# Minibinder interface review: a family 28 glycosyl transferase domain

The site on this target, a glycosyl transferase family 28 C-terminal domain-containing protein from Bacillota, posed two chemical problems at once. One part was rich in glycine, serine and threonine, whose backbone groups and hydroxyls need hydrogen-bond partners once water is displaced. The other, along the C-terminal helix, presented aliphatic and aromatic side chains. A single 93-residue minibinder had to span both.

The structures and binding effects described here all came from computational prediction, and none should be taken as a laboratory result.

Target sequence: MIFVTLGTFDLPFNRLLEYIDKLIEEGIIKEEVIVQAGFTKHNTKNFKIIDFTSSDEMEDYYDRASFVVSHGGTGSLMMGVKKGKKMIGVPRLAKYGEHNNDHQIEIVELLKEQGLILTAYDYEQFKEAVEKIEEFEPKKYESKTQVIIDYISDFIDSL

Starting binder sequence: SEKEKMKRQLEKVKNDIMSLMKQVDDLLKEMKEKGKNDPRDEERLRDAKYDIILEFEKYRVTGVKDPKELKDPLEELVKETKKILKEVRPKVN

A model of the two together, with the target as the first chain:
């Protein structure tokens, strides 16, 4: 199955769900799709919509998914990245009224540059990402709080 | 001196991060244990934690020459994390 999460932000993100509808109707997505949509209202026959999930349910969906499609929220993206999941990040954009700013662009681009996720900003890019995701080999991610603390300490000592 | 002031500010940021990462993890655990786990509040807490981690990943990849490029973004993330903790903690007890 494919898991899709829009997060919990209270502005609508129908654009992503419309992309998924089109890909299902075009026969490009053939797997079952489950969407955690938060506050986004969407009517479709193509996939199951869940408003909100517990953290345990969210992890179960991530574990069962062949790949995950996520808005550009840091927590949602990192849950998949830390599990080694194949991820597509589709940032919420201010120009479409999906977020108050374009901060999610910065997040998805940082992860893409490190080879951790694929990204998409429009329908054609999303279609391409879905077609490529099966062969995508995400780089391994490991980060620990102590590594971060040691970095700052070393930087302070170098001043 | 300006150099000593910068070192003190970076030390404070480091200590704040150590404390805040633990506080976020503890609060998320408590929210789950008490069944007071509003999905939006959990998302805000996880976003706060991982925003700090990703800021460090940016520095590890690109390197830092100007201490303010390390300090200023992290101080802002520390402030935001403290604000989120202050808003969520009362809802959990």

In the starting model, binder helix 1 lay along the target's C-terminal helix, and helix 3 met its far end. Helix 2 ran from the polar patch around target T8 and G75, across target M78, to target I148 and Y151. Each mutant was made from the current lead, the best design at that point, and compared with it. Residues belong to the binder unless marked as the target's.

## The polar patch and the edges of the interface

The first mutant combined D to N at position 47 with D to Q at position 51, and predicted affinity fell. Both aspartates sat on helix 2, where D47 hydrogen-bonded to the backbone of target G75 and D51 to target T74. The amides kept those bonds, but Q51 no longer packed against the threonine, and the bonds from R40 to target T8 and from Y50 to target K82 disappeared. Carboxylates may be the stronger acceptors for this patch, although the cost could not be assigned to either mutation.

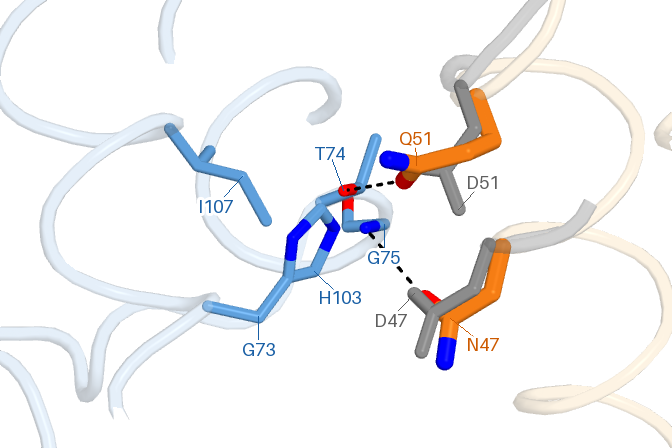
D to N at position 47 and D to Q at position 51 near target T74 and G75, with old side chains gray, new ones orange and target residues blue. The close-ups each come from a single predicted structure, whose polar contacts are dashed; only those that persist from model to model count as bonds in the text.

With N to E at position 37, predicted affinity rose. Neither side chain made a lasting contact with the target from this loop, so direct interactions did not explain the gain. A negative charge near the start of helix 2 could have stabilized that helix. This mutant became the current lead.

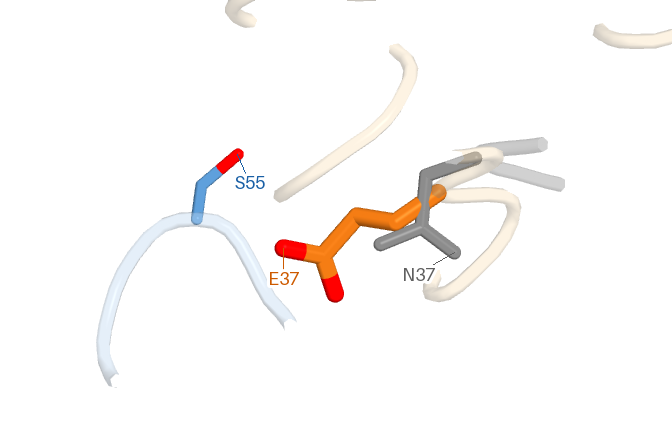
N to E at position 37, shown with target S55.

Changing L to V at position 70, in helix 3, left predicted affinity about the same. Leucine had rested against target Y151 and F155. The shorter valine reached only the phenylalanine, which in turn lost its contact with V64. This edge seemed to tolerate a little less hydrophobic coverage, and the current lead kept leucine.

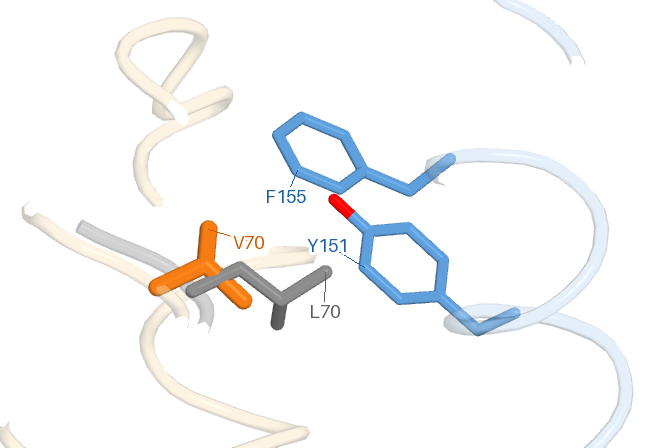
L to V at position 70 beside target Y151 and F155.

Pairing P to T at position 39 with D to S at position 47 made predicted affinity fall sharply. Threonine preserved proline's contact with target F52 and added a hydrogen bond to the backbone of target T53, while serine still bonded to the backbone of target G75. The contacts therefore gave no clear reason for the loss. Proline may have helped set the start of helix 2, and this was the second unfavorable mutant to remove the charge at position 47, but neither effect was isolated.

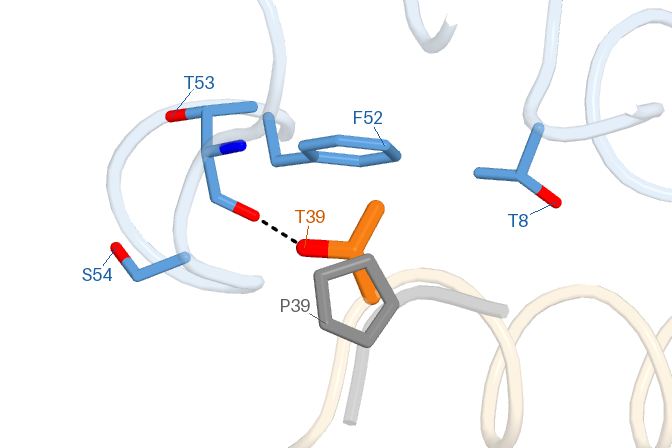
P to T at position 39, with target F52 and T53 nearby.

Predicted affinity also fell steeply for E to R at position 43. The helix 2 glutamate had fitted against target G7 and T8, hydrogen-bonding to both the backbone and the side chain of that threonine. Arginine still touched target T8 but gave up both bonds, forming one with target S76 instead. A carboxylate can accept bonds from a backbone NH and a hydroxyl together, a role that the larger, positively charged donor presumably could not fill.

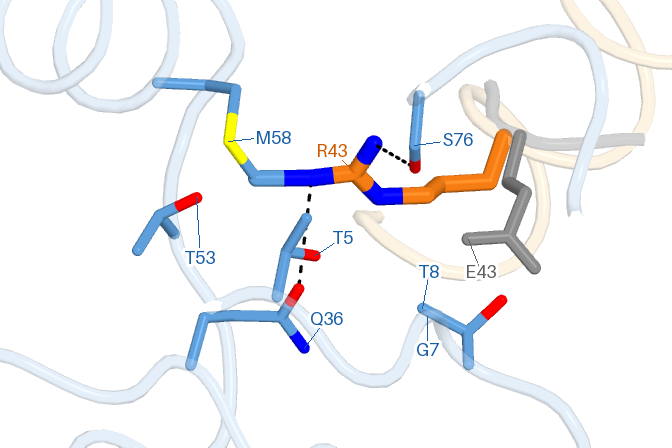
E to R at position 43 among target G7, T8 and S76.

The mutation V to N at position 64 made no appreciable difference to predicted affinity and was not retained. From its loop, valine had leaned on target F155, whereas asparagine only grazed target Y151. A few contacts elsewhere lapsed too, including that of F56 with target I152. Hydrophobic contact from this loop appeared dispensable, perhaps because L10, P67 and L70 also covered the phenylalanine.

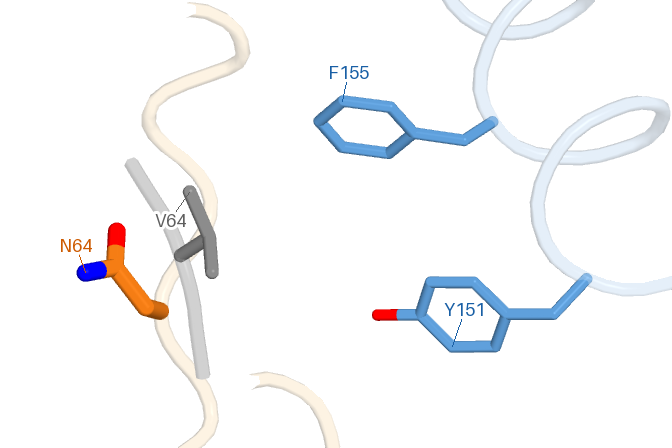
V to N at position 64 next to target Y151 and F155.

## Along the target's C-terminal helix and across to M78

The next mutant carried M to L at position 21 and Y to L at position 59, and its predicted affinity rose. In helix 1, M21 had only brushed target T145 and I148, and leucine kept a faint contact with the former. In helix 2, Y59 had packed against target Y151 and hydrogen-bonded to it through its own backbone, while L59 scarcely reached it. F56 meanwhile exchanged target I152 for target V147.

Since direct contact diminished, the benefit may have come from within the binder, where leucine generally suits helices and their packing. The two mutations were carried forward together, with their separate contributions unknown.

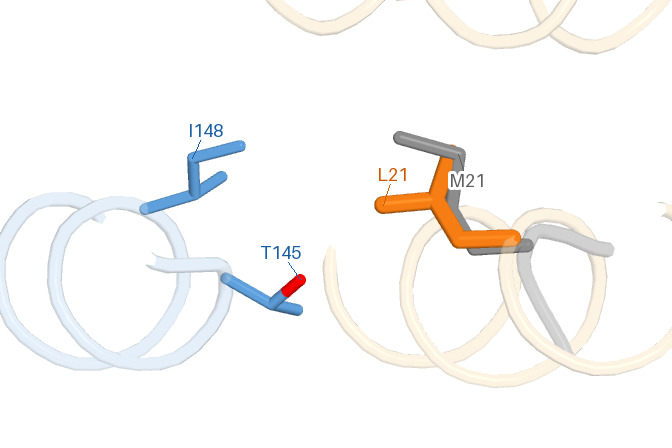
M to L at position 21, shown with target T145 and I148.

A further rise in predicted affinity followed F to A at position 56. The ring had extended from helix 2 onto target V147, I148 and Y151, and alanine retained only the isoleucine. New packing appeared elsewhere, however, with R60 against target V147, I53 against target K144 and K14 against target S153. One reading is that the bulky ring had propped the helices apart, and that a methyl group let its neighbors settle closer. A56 joined the current lead.

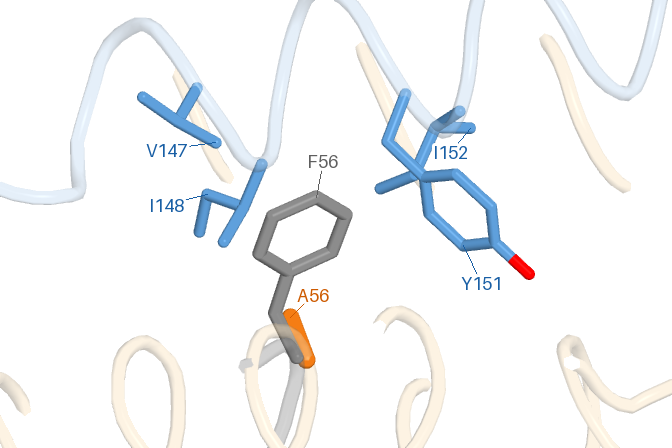
F to A at position 56 facing target V147, I148, Y151 and I152.

When L to H at position 21 was combined with Y to V at position 50, predicted affinity fell. Histidine made no stable target contact, losing even leucine's slight touch on target T145. Y50 had lain across target T74, M78 and K82 and hydrogen-bonded to the lysine, while valine reached only the first two. Tyrosine's broad ring and polar tip plausibly suited this mixed surface, although a more polar residue at position 21 could also have disturbed the binder's own packing.

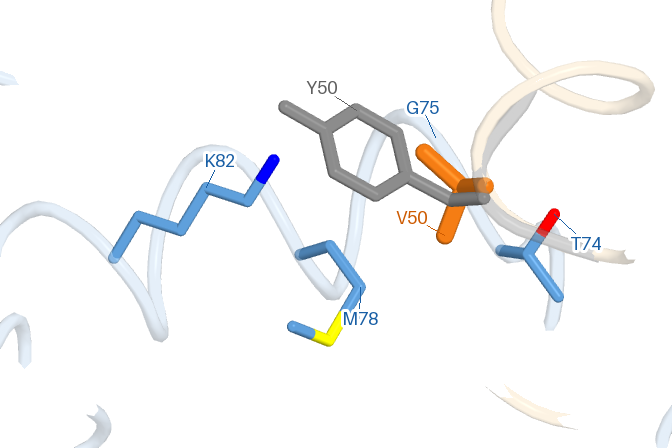
Y to V at position 50 against target T74, M78 and K82.

Predicted affinity fell with L to E at position 21 and R to P at position 60. Glutamate, like histidine before it, found no regular partner on the target. R60 had packed against target V147 and Y151, though its charge lay near that of target K144. Proline removed this potential repulsion but kept only the tyrosine contact. Because proline lacks a backbone NH, it may have strained the end of helix 2, and a charge at position 21 was another possible cost.

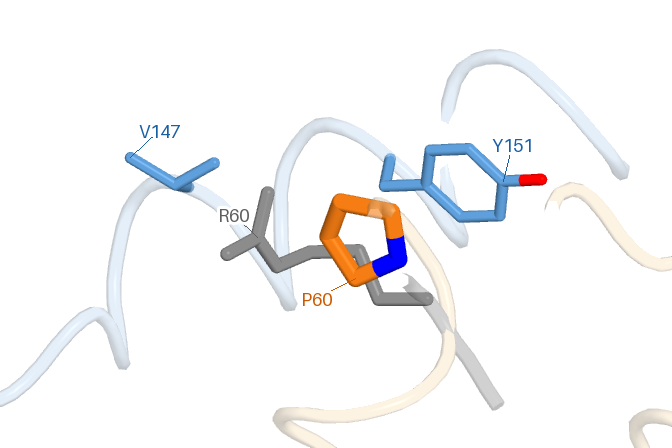
R to P at position 60 beside target V147 and Y151.

For L to Y at position 59 together with R to M at position 60, the result was a fall in predicted affinity. The restored tyrosine regained its backbone hydrogen bond to target Y151. Methionine covered target V147, I148 and Y151 without placing a positive charge near target K144, although I53 lost contact with that lysine. These mostly attractive changes did not account for the outcome. It was consistent with the earlier gain when L59 arrived, but losing arginine might equally have mattered.

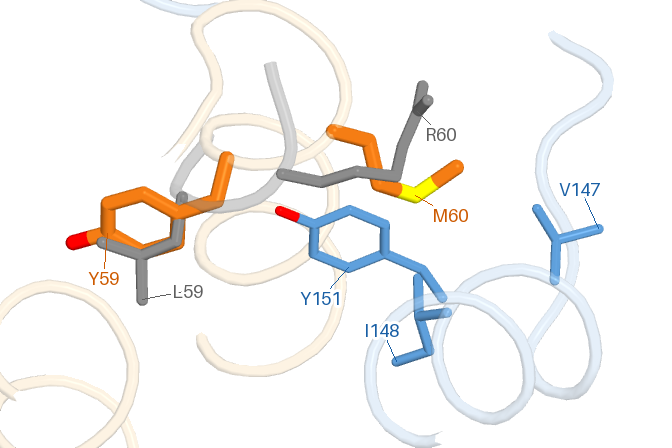
L to Y at position 59 and R to M at position 60, with target V147, I148 and Y151.

Predicted affinity held roughly level after M to W at position 18 and I to M at position 52, and neither was kept. Tryptophan packed from helix 1 onto target I149, as methionine had, and position 52 in helix 2 stayed at the fringe of target I148. The larger ring found no additional partner, which suggested that extra bulk had little to offer there.

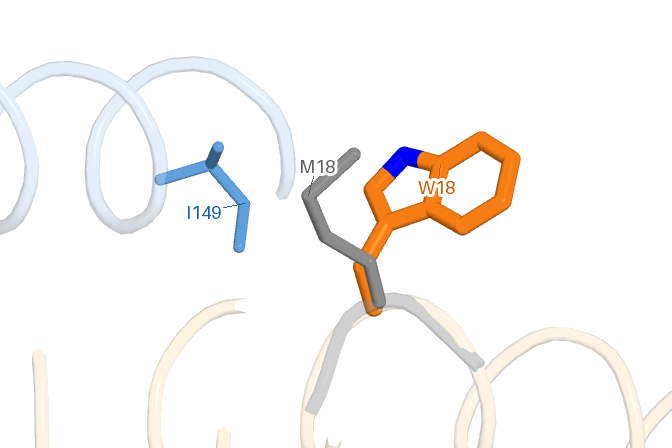
M to W at position 18 next to target I149.

## The hydrophobic surface around target L110

Substituting K to M at position 58 left predicted affinity essentially unchanged. Lysine had lain against target L110, presumably through its aliphatic stem, while methionine contacted target E106. L54 picked up target I107, and Y50 stopped packing against target K82. The positive charge at this helix 2 position did not seem essential, but removing it brought no advantage, so lysine stayed.

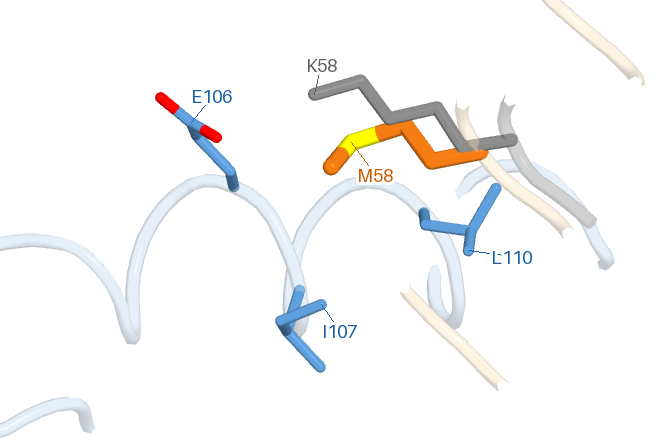
K to M at position 58 near target E106, I107 and L110.

The mutant with L to I at position 54 roughly matched the current lead in predicted affinity. Both isomers sat against target T74 and M78, with leucine also reaching target L111 and isoleucine reaching target L110 instead. This nonpolar surface appeared broad enough to accept either branching pattern. Leucine was retained.

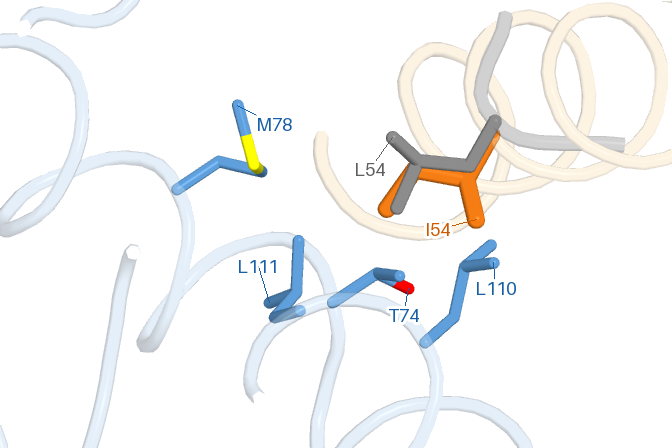
L to I at position 54 among target T74, M78, L110 and L111.

## The target's C-terminal end

Introducing K to H at position 14 and V to Y at position 64 caused predicted affinity to fall. From helix 1, lysine had stretched over target I149, I152 and S153 and hydrogen-bonded to the serine. Histidine kept that packing and added target I156, but bonded to the backbone of target I149 instead. Y64 engaged target Y151 and F155, which valine had by then only skimmed, and hydrogen-bonded to the former.

Against these additions, K7 lost its hold on target L159 and L70 lost target Y151. The new rings may have displaced better interactions than they supplied, though neither was tested alone.

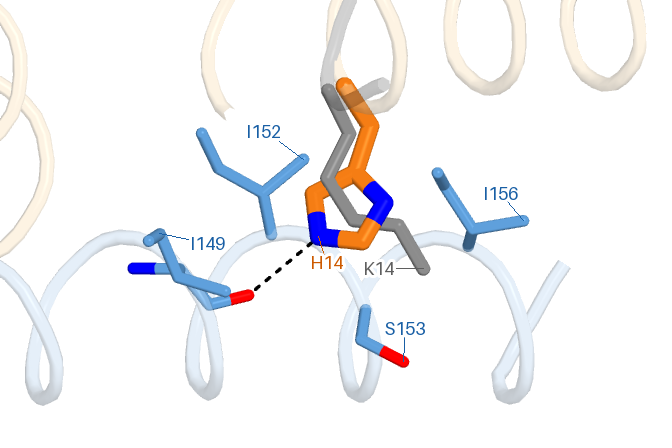
K to H at position 14 alongside target I149, I152, S153 and I156.

There was little change in predicted affinity for K to Y at position 3, near the start of helix 1. Both residues packed against target L159, and tyrosine added a hydrogen bond to its backbone. At the same time, K7 lost both its bond and its packing with that terminal residue. One partner had apparently replaced another, and the mutation was not carried forward.

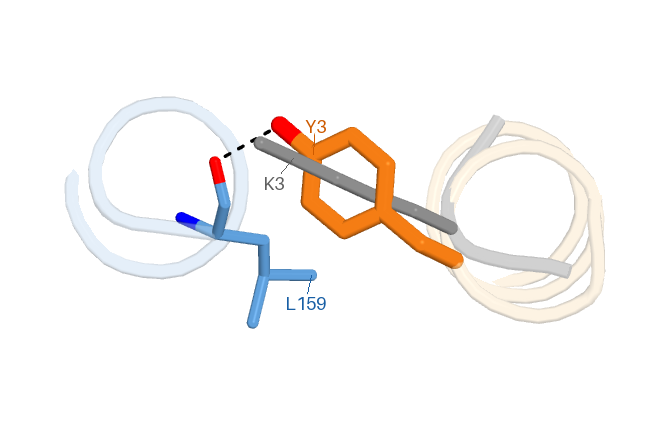
K to Y at position 3 beside target L159.

## Binder helices 2 and 3

After R to T at position 46, predicted affinity stayed about where it was. Arginine had reached from helix 2 to hydrogen-bond with target S55, whereas the shorter threonine rested against target G75. The bond may have been worth little, as is common for flexible side chains competing with water, or the new contact may have compensated. The current lead kept arginine.

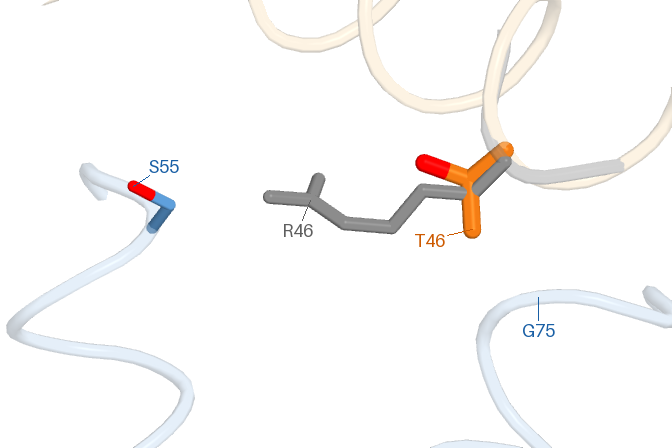
R to T at position 46, shown with target S55 and G75.

The mutation L to F at position 74, in helix 3, produced a large fall in predicted affinity. Leucine had hardly touched target I152, and phenylalanine packed against it. Contacts also shifted along helix 2, where I53 and E57 left target K144, E57 bonded to target S143 and R40 met target F9. Such distant changes suggested that the ring crowded the binder's helical bundle and altered how it sat on the target.

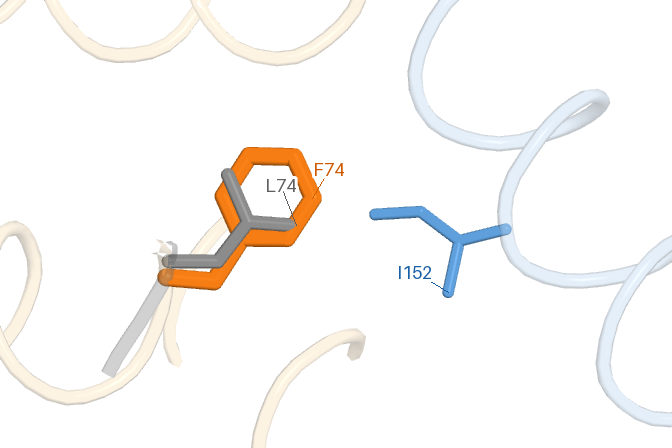
L to F at position 74 next to target I152.

## The interface as a whole

The best design was the lead established by F to A at position 56, which also carried M to L at position 21, N to E at position 37 and Y to L at position 59. Its predicted affinity was far above that of the starting binder, and its interface was modelled with confidence.

Final binder sequence: SEKEKMKRQLEKVKNDIMSLLKQVDDLLKEMKEKGKEDPRDEERLRDAKYDIILEAEKLRVTGVKDPKELKDPLEELVKETKKILKEVRPKVN

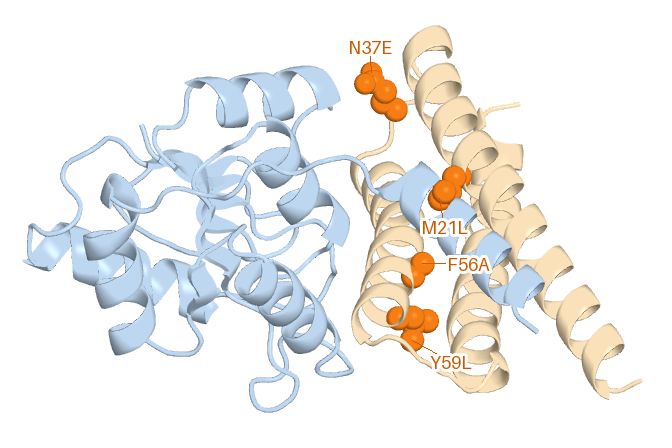
The final complex, with the target pale blue, the binder pale orange and side chains that differ from the start as orange spheres.

At the polar patch, the predictions favored acidic hydrogen-bond acceptors on helix 2. The clearest case was E43 against target G7 and T8. Keeping D47 and D51 near target T74 and G75 was also favored, as were P39 against target F52 and Y50 across target M78 and K82, although that evidence came from paired mutations. Position 54 accepted either leucine or isoleucine.

Along the target's C-terminal helix, the modelled interface rested on nonpolar contacts from L10, M18, I53, P67 and L70, with the long side chains of K7, K14 and R60 alongside. Here the predictions preferred a small alanine to phenylalanine at position 56, leucines as a pair at positions 21 and 59, and leucine at position 74. Away from direct contact, they favored glutamate at position 37.

They argued most directly against arginine at position 43 and phenylalanine at position 74, and more tentatively against a neutral residue at 47, polar residues at 21 and replacing R60. Overall, they favored keeping the acidic contacts intact and avoiding extra aromatic bulk against the target's C-terminal helix, even where a larger side chain touched more of the target.